# A nanobody against an ASCH domain protein

A tyrosine, offering both a flat aromatic face and a polar tip, stands on one strand of the target, an ASCH domain protein. The site around it combines strands, loops and a little helix. The binder is a nanobody of 119 residues.

Target sequence: MAMRHELKTVNPWFTDIIEGRRDFDVRKNDRGYSVGDLLVLREWTGSNYTARKVEKVVKYILRGEDFSEGVKPGYVVLGF

Starting nanobody: EVQLVESGGGVVQPGGSLRLSCAASGSTSGGAGRAWYRQAPGKQRELVALILGNTFITSADSVKGRFTISRVNAKDTVYLQMNSLRPEDTALYYCYMRTSRVSSPGVYWGQGTLVTVSS

Predicted starting complex, target first:
Amino acid sequence: MAMRHELKTVNPWFTDIIEGRRDFDVRKNDRGYSVGDLLVLREWTGSNYTARKVEKVVKYILRGEDFSEGVKPGYVVLGF
Amino acid sequence: EVQLVESGGGVVQPGGSLRLSCAASGSTSGGAGRAWYRQAPGKQRELVALILGNTFITSADSVKGRFTISRVNAKDTVYLQMNSLRPEDTALYYCYMRTSRVSSPGVYWGQGTLVTVSS
């Protein structure tokens, strides 16, 4: 069963995702992400949400435990 | 079925450069993780560089600033540009693909291409 995750995303990463320059998000692995999950990335100013958001389906996951040279353990790279 | 073919290995002097290529063929859909690994004689295989999707790139500390991974999706090909080569970079270099297929996780390895850095 696919899960839905609402996530705060700051600029420039939010804009890079919208415009196709960035196809991943790096996060603390605090809620058990799986391939096929829906990410609702909401633009965050540091204080408030804006009206912009984008939905992405997780296509791949790289866990920091599996590649500690490049990703801190306890963190995950979510590719979409 | 995915097949990975490396090329570009050879003998080079310290300080020199080489560019490795890894062409993928077959059913490559879902193949978002591409990487280069290397294995020197008497050592364990180690990750050299990884590209996830098109934009997440990371590399081992030992090659940071010297090696660059890139990909060209129209050719299903991944490259490793190796600059400022050192004798300790001598190894058999393997390309690697990880797919995110639901029915079976796919990990694919090439047969390897030898890089020798000799004075």

All structures and binding effects described here are inferred by computation, and none is an experimental observation. Numbering runs sequentially along each chain rather than following an antibody scheme, and substitutions always belong to the binder.

The starting design meets the target mainly through CDR2. Binder Leu50, Leu52 and Phe56 lie against a hydrophobic surface formed by target Phe24, Tyr60, Leu62, Phe67, Val71 and Val77, while binder Asn54 and Thr55 hydrogen-bond to target Asp23. Each design is built on the best design so far and compared with it.

1. Our model suggests that L52I with F56G, both in CDR2, greatly hinders recognition of the target. Leu52 normally touches target Tyr60 and Val77, and Phe56 covers target Phe24, Val71 and Val77. The variant has no reliable bound structure. Removing the ring probably leaves a hydrophobic gap, though the altered branching at position 52 may contribute. The starting design is kept.

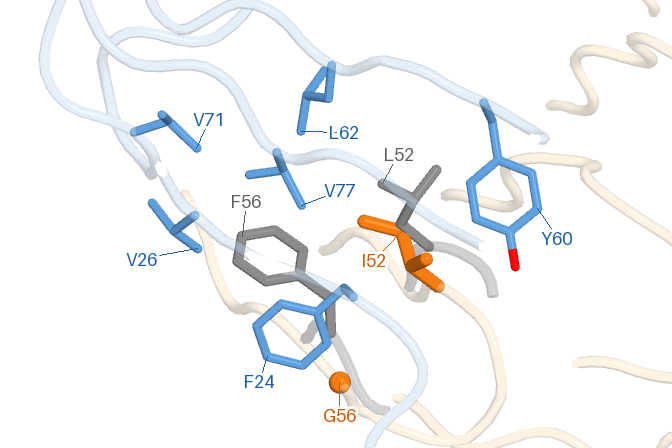
L52I and F56G overlaid on the earlier pose near target Phe24, Tyr60 and Val77, with old side chains gray, new ones orange and target residues blue. Only one of the repeated predictions is pictured each time, with dashes for its possible hydrogen bonds; the text goes by what most predictions agree on, which may be fewer bonds.

2. Computed for S29F in CDR1 with G53L and T58R in CDR2: essentially unaltered binding. Gly53 only grazes the target, whereas Leu53 rests on target Asp23, Gly79 and Phe80. Arg58 keeps the threonine's contact with target Gly70, hydrogen-bonds to its backbone and reaches target Phe67. Binder Arg98 also meets target Tyr60, but position 29 stays unengaged. The contacts do not explain the lack of gain, and nothing is carried forward.

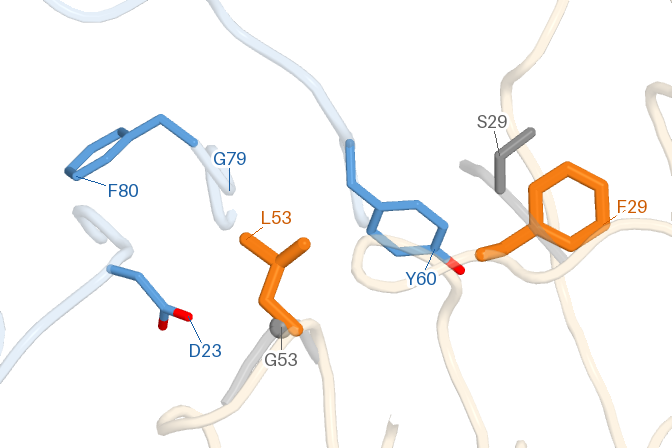
G53L and S29F with target Asp23, Tyr60, Gly79 and Phe80.

3. The bottom line on A32F in CDR1 with T55Q in CDR2 is that predicted binding is about the same. Phe32 adds target Lys59 to the alanine's contact with target Tyr60. Gln55 gives up the threonine's bond to the target Asp23 side chain but bonds to the target backbone from Gly20 to Asp23. One polar arrangement seems able to replace another here. The starting design stays.

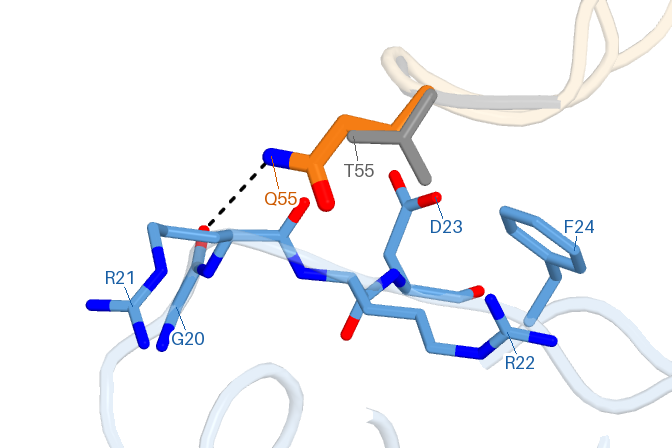
T55Q beside the target stretch from Gly20 to Phe24.

4. Engagement of the target by the G53R, S59T variant is predicted to wane sharply. Of these CDR2 positions, Gly53 just brushes target Asp23 and Tyr60, and Ser59 has no lasting contact. No dependable pose emerges. A long, charged arginine may fit poorly where leucine is accommodated, although its effect is not isolated. Both substitutions are dropped.

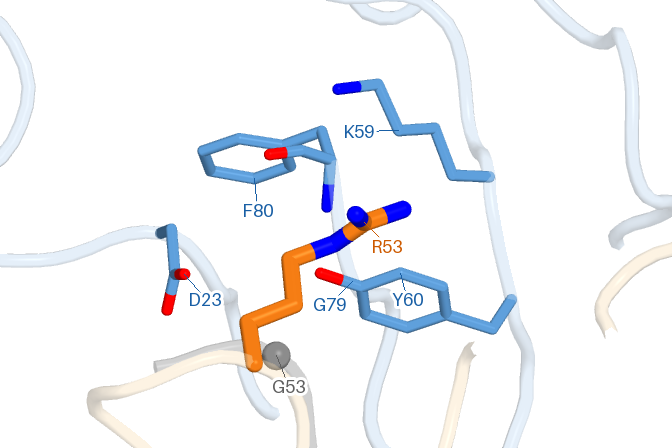
G53R overlaid on the earlier pose near target Asp23, Lys59 and Phe80.

5. Our model suggests that L50F with G53L, both in CDR2, greatly enhances recognition. Phe50 meets target Leu62 and Phe67 as the leucine does, but with a broader, aromatic surface. Leu53 again fills the space beside target Asp23, Gly79 and Phe80 that glycine leaves open. Fuller nonpolar packing is the likely cause. G53L also appears in the neutral design 2, but with other partners, so neither substitution can take sole credit. This becomes the best design so far.

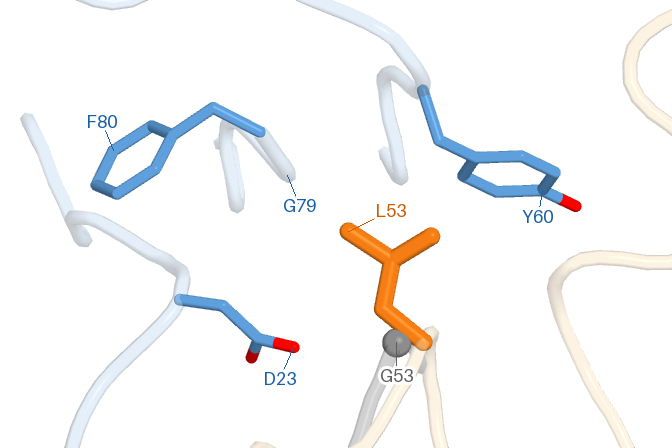
G53L with target Asp23, Tyr60, Gly79 and Phe80.

6. Computed for G33P in CDR1 with T58R in CDR2: tighter binding. Pro33 lies against target Tyr60, where glycine has no steady contact, and its ring may also stiffen the loop. Arg58 touches target Phe67 and Gly70, just as Thr58 does in design 5, and binder Phe56 now reaches Phe67 too. The gain may reflect both the new packing and a more ordered CDR1. Both substitutions are carried forward.

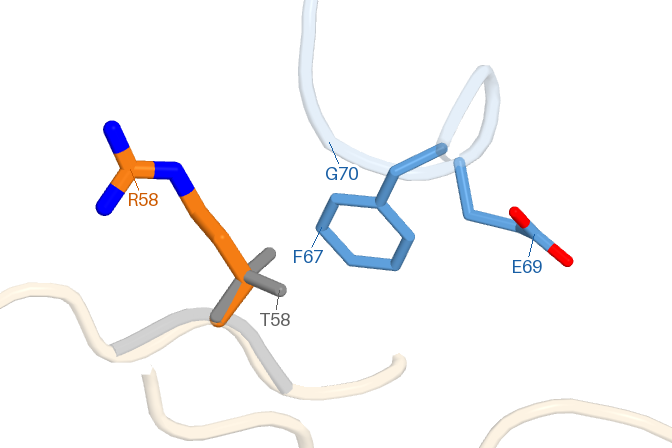
T58R with target Phe67, Glu69 and Gly70.

7. The bottom line on L52F, N54M and F56Q, all in CDR2, is much poorer predicted binding. Beforehand, Leu52 and Phe56 cover much of the target's hydrophobic surface, including Tyr60 and Val77, and Asn54 bonds through its backbone to target Asp23. The variant cannot be placed with confidence. A polar glutamine probably suits that surface badly, and a ring at position 52 may crowd it. Design 6 is retained.

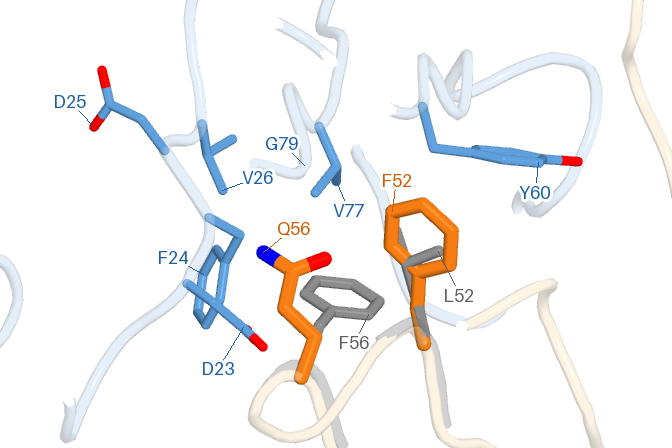
F56Q and L52F overlaid on the earlier pose near target Phe24, Tyr60 and Val77.

8. Engagement by the variant carrying T55G and R58K in CDR2 is expected to fall steeply. Thr55 lies along target Arg21 to Phe24 and hydrogen-bonds to Asp23, while Arg58 rests on target Phe67 and Gly70. No convincing complex forms in the model. Glycine supplies no side-chain bonds and may loosen the turn, though the lysine could share the blame. Design 6 stands.

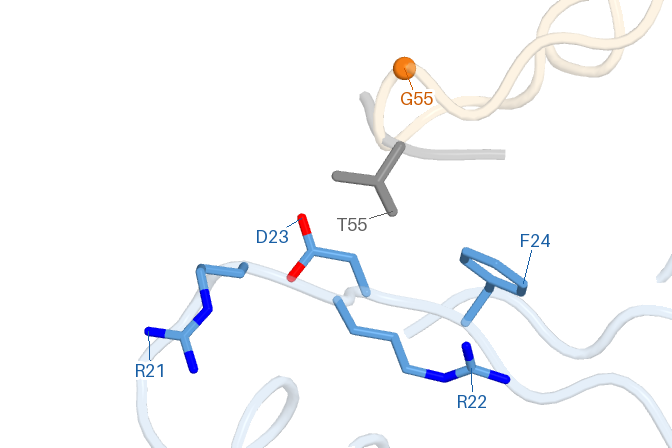
T55G with target Arg21, Arg22, Asp23 and Phe24.

9. Our model suggests that R58K in CDR2 with R98F in CDR3 strongly hinders recognition. Lys58 bonds to the backbone of target Gly70 but loses target Phe67, perhaps because it lacks arginine's flat guanidinium group. Phe98 lies on target Leu62 and Asp66 and makes a backbone bond to Tyr60, whereas Arg98 scarcely reaches Asp66. Elsewhere, binder Phe56 leaves target Phe67 and binder Thr55 leaves target Arg21. The new contacts, including one from binder Tyr37 to target Glu69, apparently fail to compensate. Design 6 is kept.

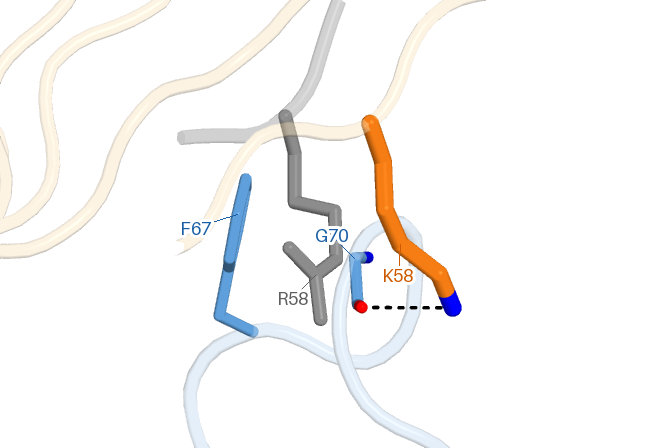
R58K with target Phe67 and Gly70.

10. Computed for R98Y with S100Y, both in CDR3: weaker binding. Tyr98, like the arginine, only skims target Asp66. Tyr100 hydrogen-bonds to Asp66, replacing the serine's faint contact with target Tyr60, while binder Phe56 again loses target Phe67. As in design 9, removing a positive charge near an aspartate may carry a cost. Neither substitution is adopted.

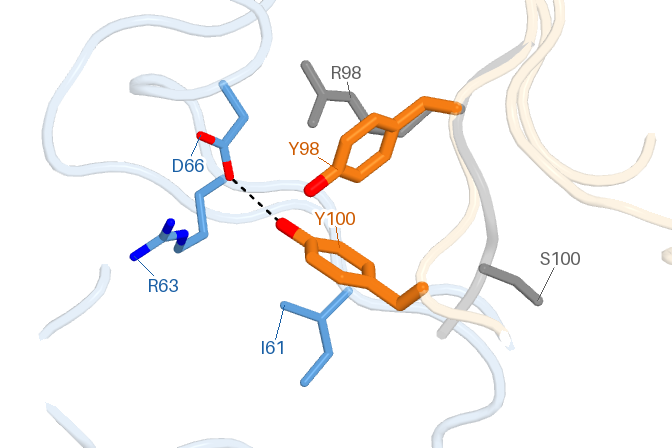
S100Y and R98Y near target Ile61, Arg63 and Asp66, with the old binder overlaid on the new pose.

11. The bottom line on N54Y with T55I in CDR2 is far poorer predicted binding. Both original residues hydrogen-bond to target Asp23, and the variant yields no trustworthy pose. Isoleucine branches like threonine but has no hydroxyl. With glutamine tolerated and glycine disfavored, this points to a need for a polar side chain at position 55, although the bulky Tyr54 may also interfere. Design 6 remains in place.

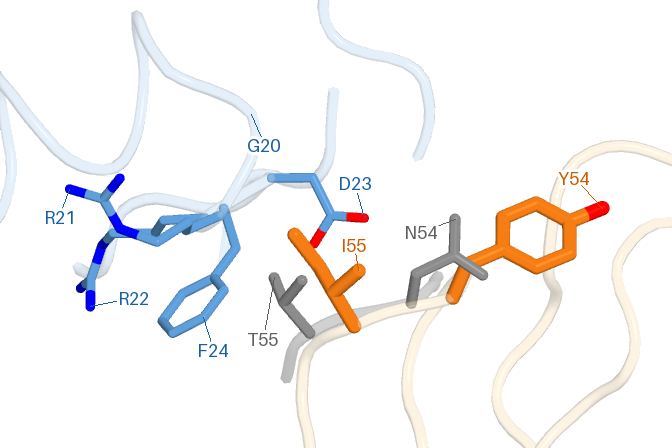
T55I and N54Y overlaid on the earlier pose beside target Gly20 to Phe24.

12. Engagement by the variant with S29F in CDR1 and Y96H and V102T in CDR3 is predicted to intensify. Phe29 lies against target Tyr60, which the serine does not steadily touch. It makes no such contact in design 2, so the loop's context, now including Pro33, may matter. Position 96 stays away from the target, and Thr102 loses the valine's marginal contact with target Val35. Binder Phe56 gains target Leu62, and binder Arg98 bonds to the backbone of target Asp66. All three substitutions enter the best design so far, their separate shares unknown.

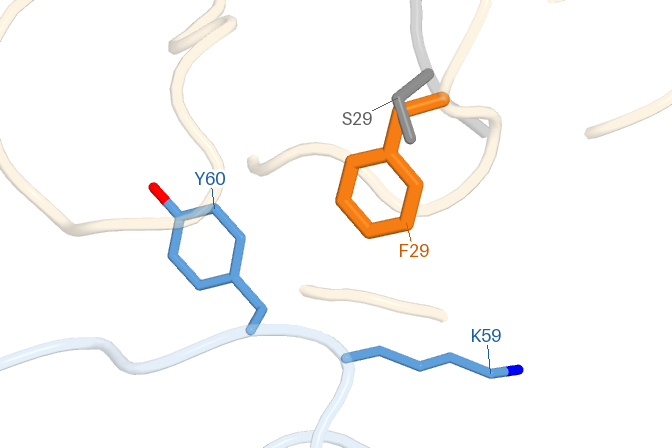
S29F with target Lys59 and Tyr60.

13. Our model suggests that L53Y with F56H in CDR2 severely hinders recognition. Leu53 fits against target Asp23, Gly79 and Phe80, and Phe56 against target Phe24, Leu62, Val71 and Val77. Afterwards the binding mode is uncertain. Tyrosine may be too large for the first space, and histidine, though aromatic, too polar for the second. Design 12 is kept.

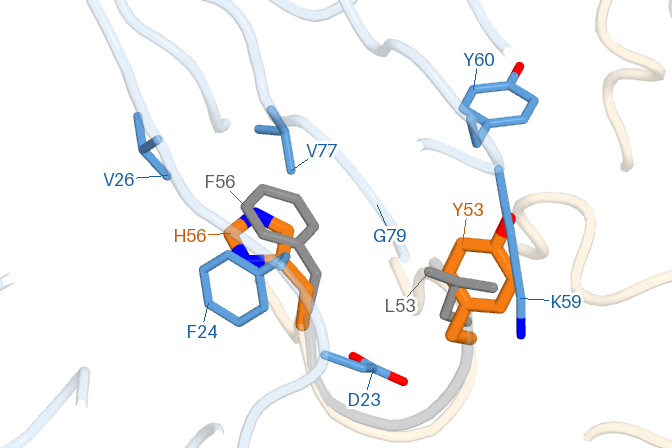
L53Y and F56H overlaid on the earlier pose near target Asp23, Phe24, Val77 and Gly79.

14. Computed for F50W with L53D in CDR2: much weaker binding, with no reliable pose. Tryptophan may overfill the space that Phe50 occupies against target Leu62 and Phe67. Asp53 would replace the leucine's nonpolar packing with a negative charge beside target Asp23, inviting repulsion. Both substitutions are discarded.

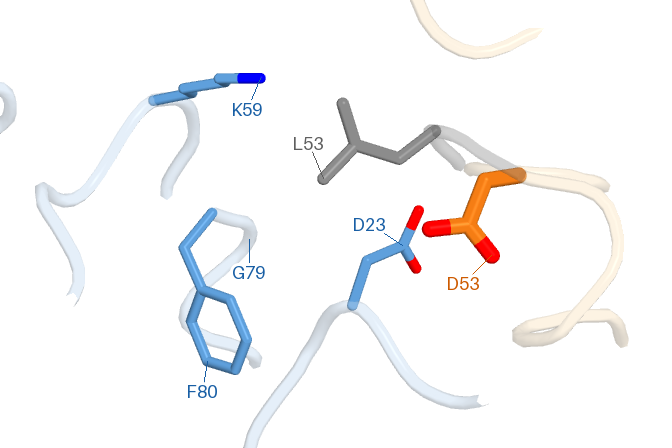
L53D overlaid on the earlier pose near target Asp23, Gly79 and Phe80.

15. The bottom line on P33R in CDR1, F50W in CDR2 and S103G in CDR3 is far poorer predicted binding, again without a credible complex. Arginine removes the compact proline ring from target Tyr60, while Ser103 has no stable contact to lose. The recurrence of Trp50 fits the idea of crowding at target Leu62 and Phe67 but does not prove it. Design 12 stays.

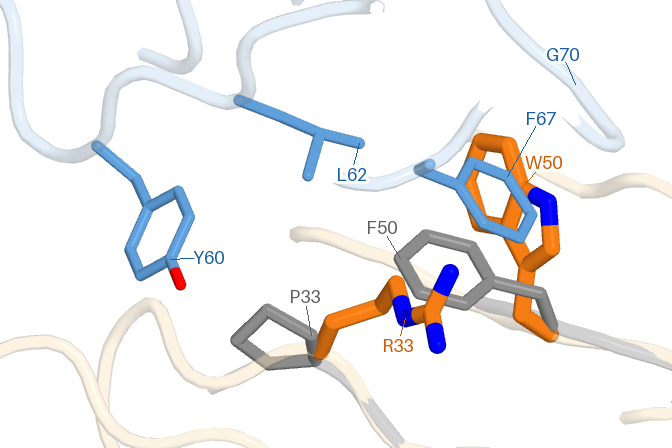
F50W and P33R overlaid on the earlier pose near target Tyr60, Leu62 and Phe67.

16. Engagement by the variant with P33M in CDR1 and T102Y in CDR3 is expected to wane markedly. Met33 touches target Phe67 instead of Tyr60, and Tyr102 reaches target Val35, which the threonine does not. Binder Tyr37 and Phe50 gain target Glu69 and Gly70, respectively. However, binder Phe29 loses target Tyr60, Phe56 loses target Leu62, and Arg58 loses target Phe67. The proline may be needed to hold this arrangement together. Neither substitution is kept.

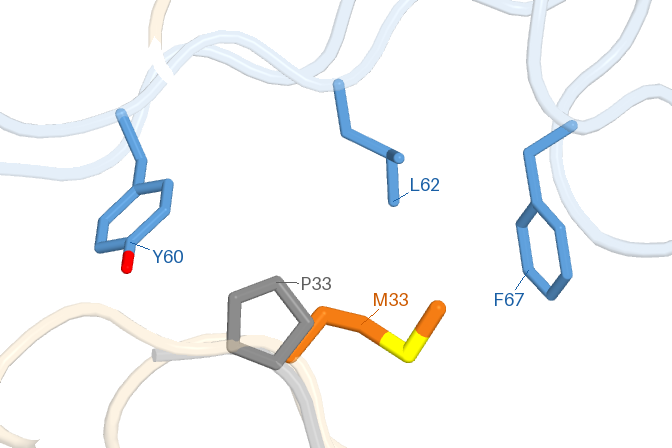
P33M with target Tyr60, Leu62 and Phe67.

Design 12 is the best overall, with a confidently modelled interface and far better predicted binding than the start. It carries S29F, G33P, L50F, G53L, T58R, Y96H and V102T.

Final nanobody: EVQLVESGGGVVQPGGSLRLSCAASGSTFGGAPRAWYRQAPGKQRELVAFILLNTFIRSADSVKGRFTISRVNAKDTVYLQMNSLRPEDTALYYCHMRTSRTSSPGVYWGQGTLVTVSS

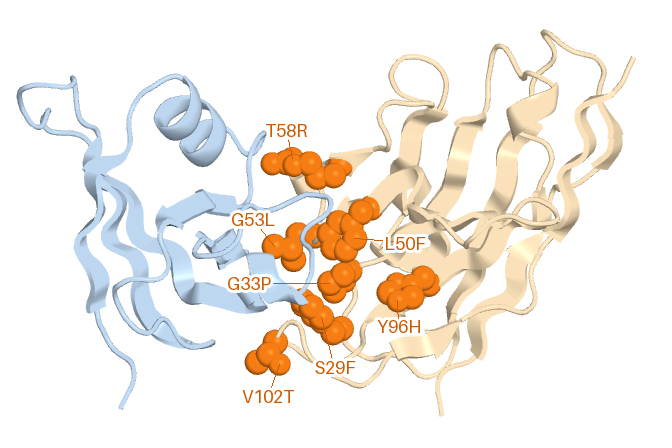
The final complex, with the target pale blue, the binder pale orange and side chains that differ from the start shown as orange spheres.

The predictions favor a closely fitted hydrophobic CDR2: phenylalanine at binder position 50 against target Leu62 and Phe67, leucine at 52 against Tyr60 and Leu62, leucine at 53 beside Gly79 and Phe80, and phenylalanine at 56 over Phe24, Val71 and Val77. At the polar edge, they favor binder Asn54 and a hydrogen-bonding side chain at 55, threonine or glutamine, facing the target's Asp23 loop. Binder Phe29 and Pro33, joined by Arg101, pack around target Tyr60, while binder Arg58 and Arg98 bond to the backbone of target Gly70 and Asp66.

The predictions disfavor designs with glycine or polar residues at binder position 56, charged or bulky aromatic residues at 53, tryptophan at 50, glycine or isoleucine at 55, lysine at 58, aromatics at 98, or long flexible side chains at 33. Because every substitution comes with others, these preferences are inferences from combinations.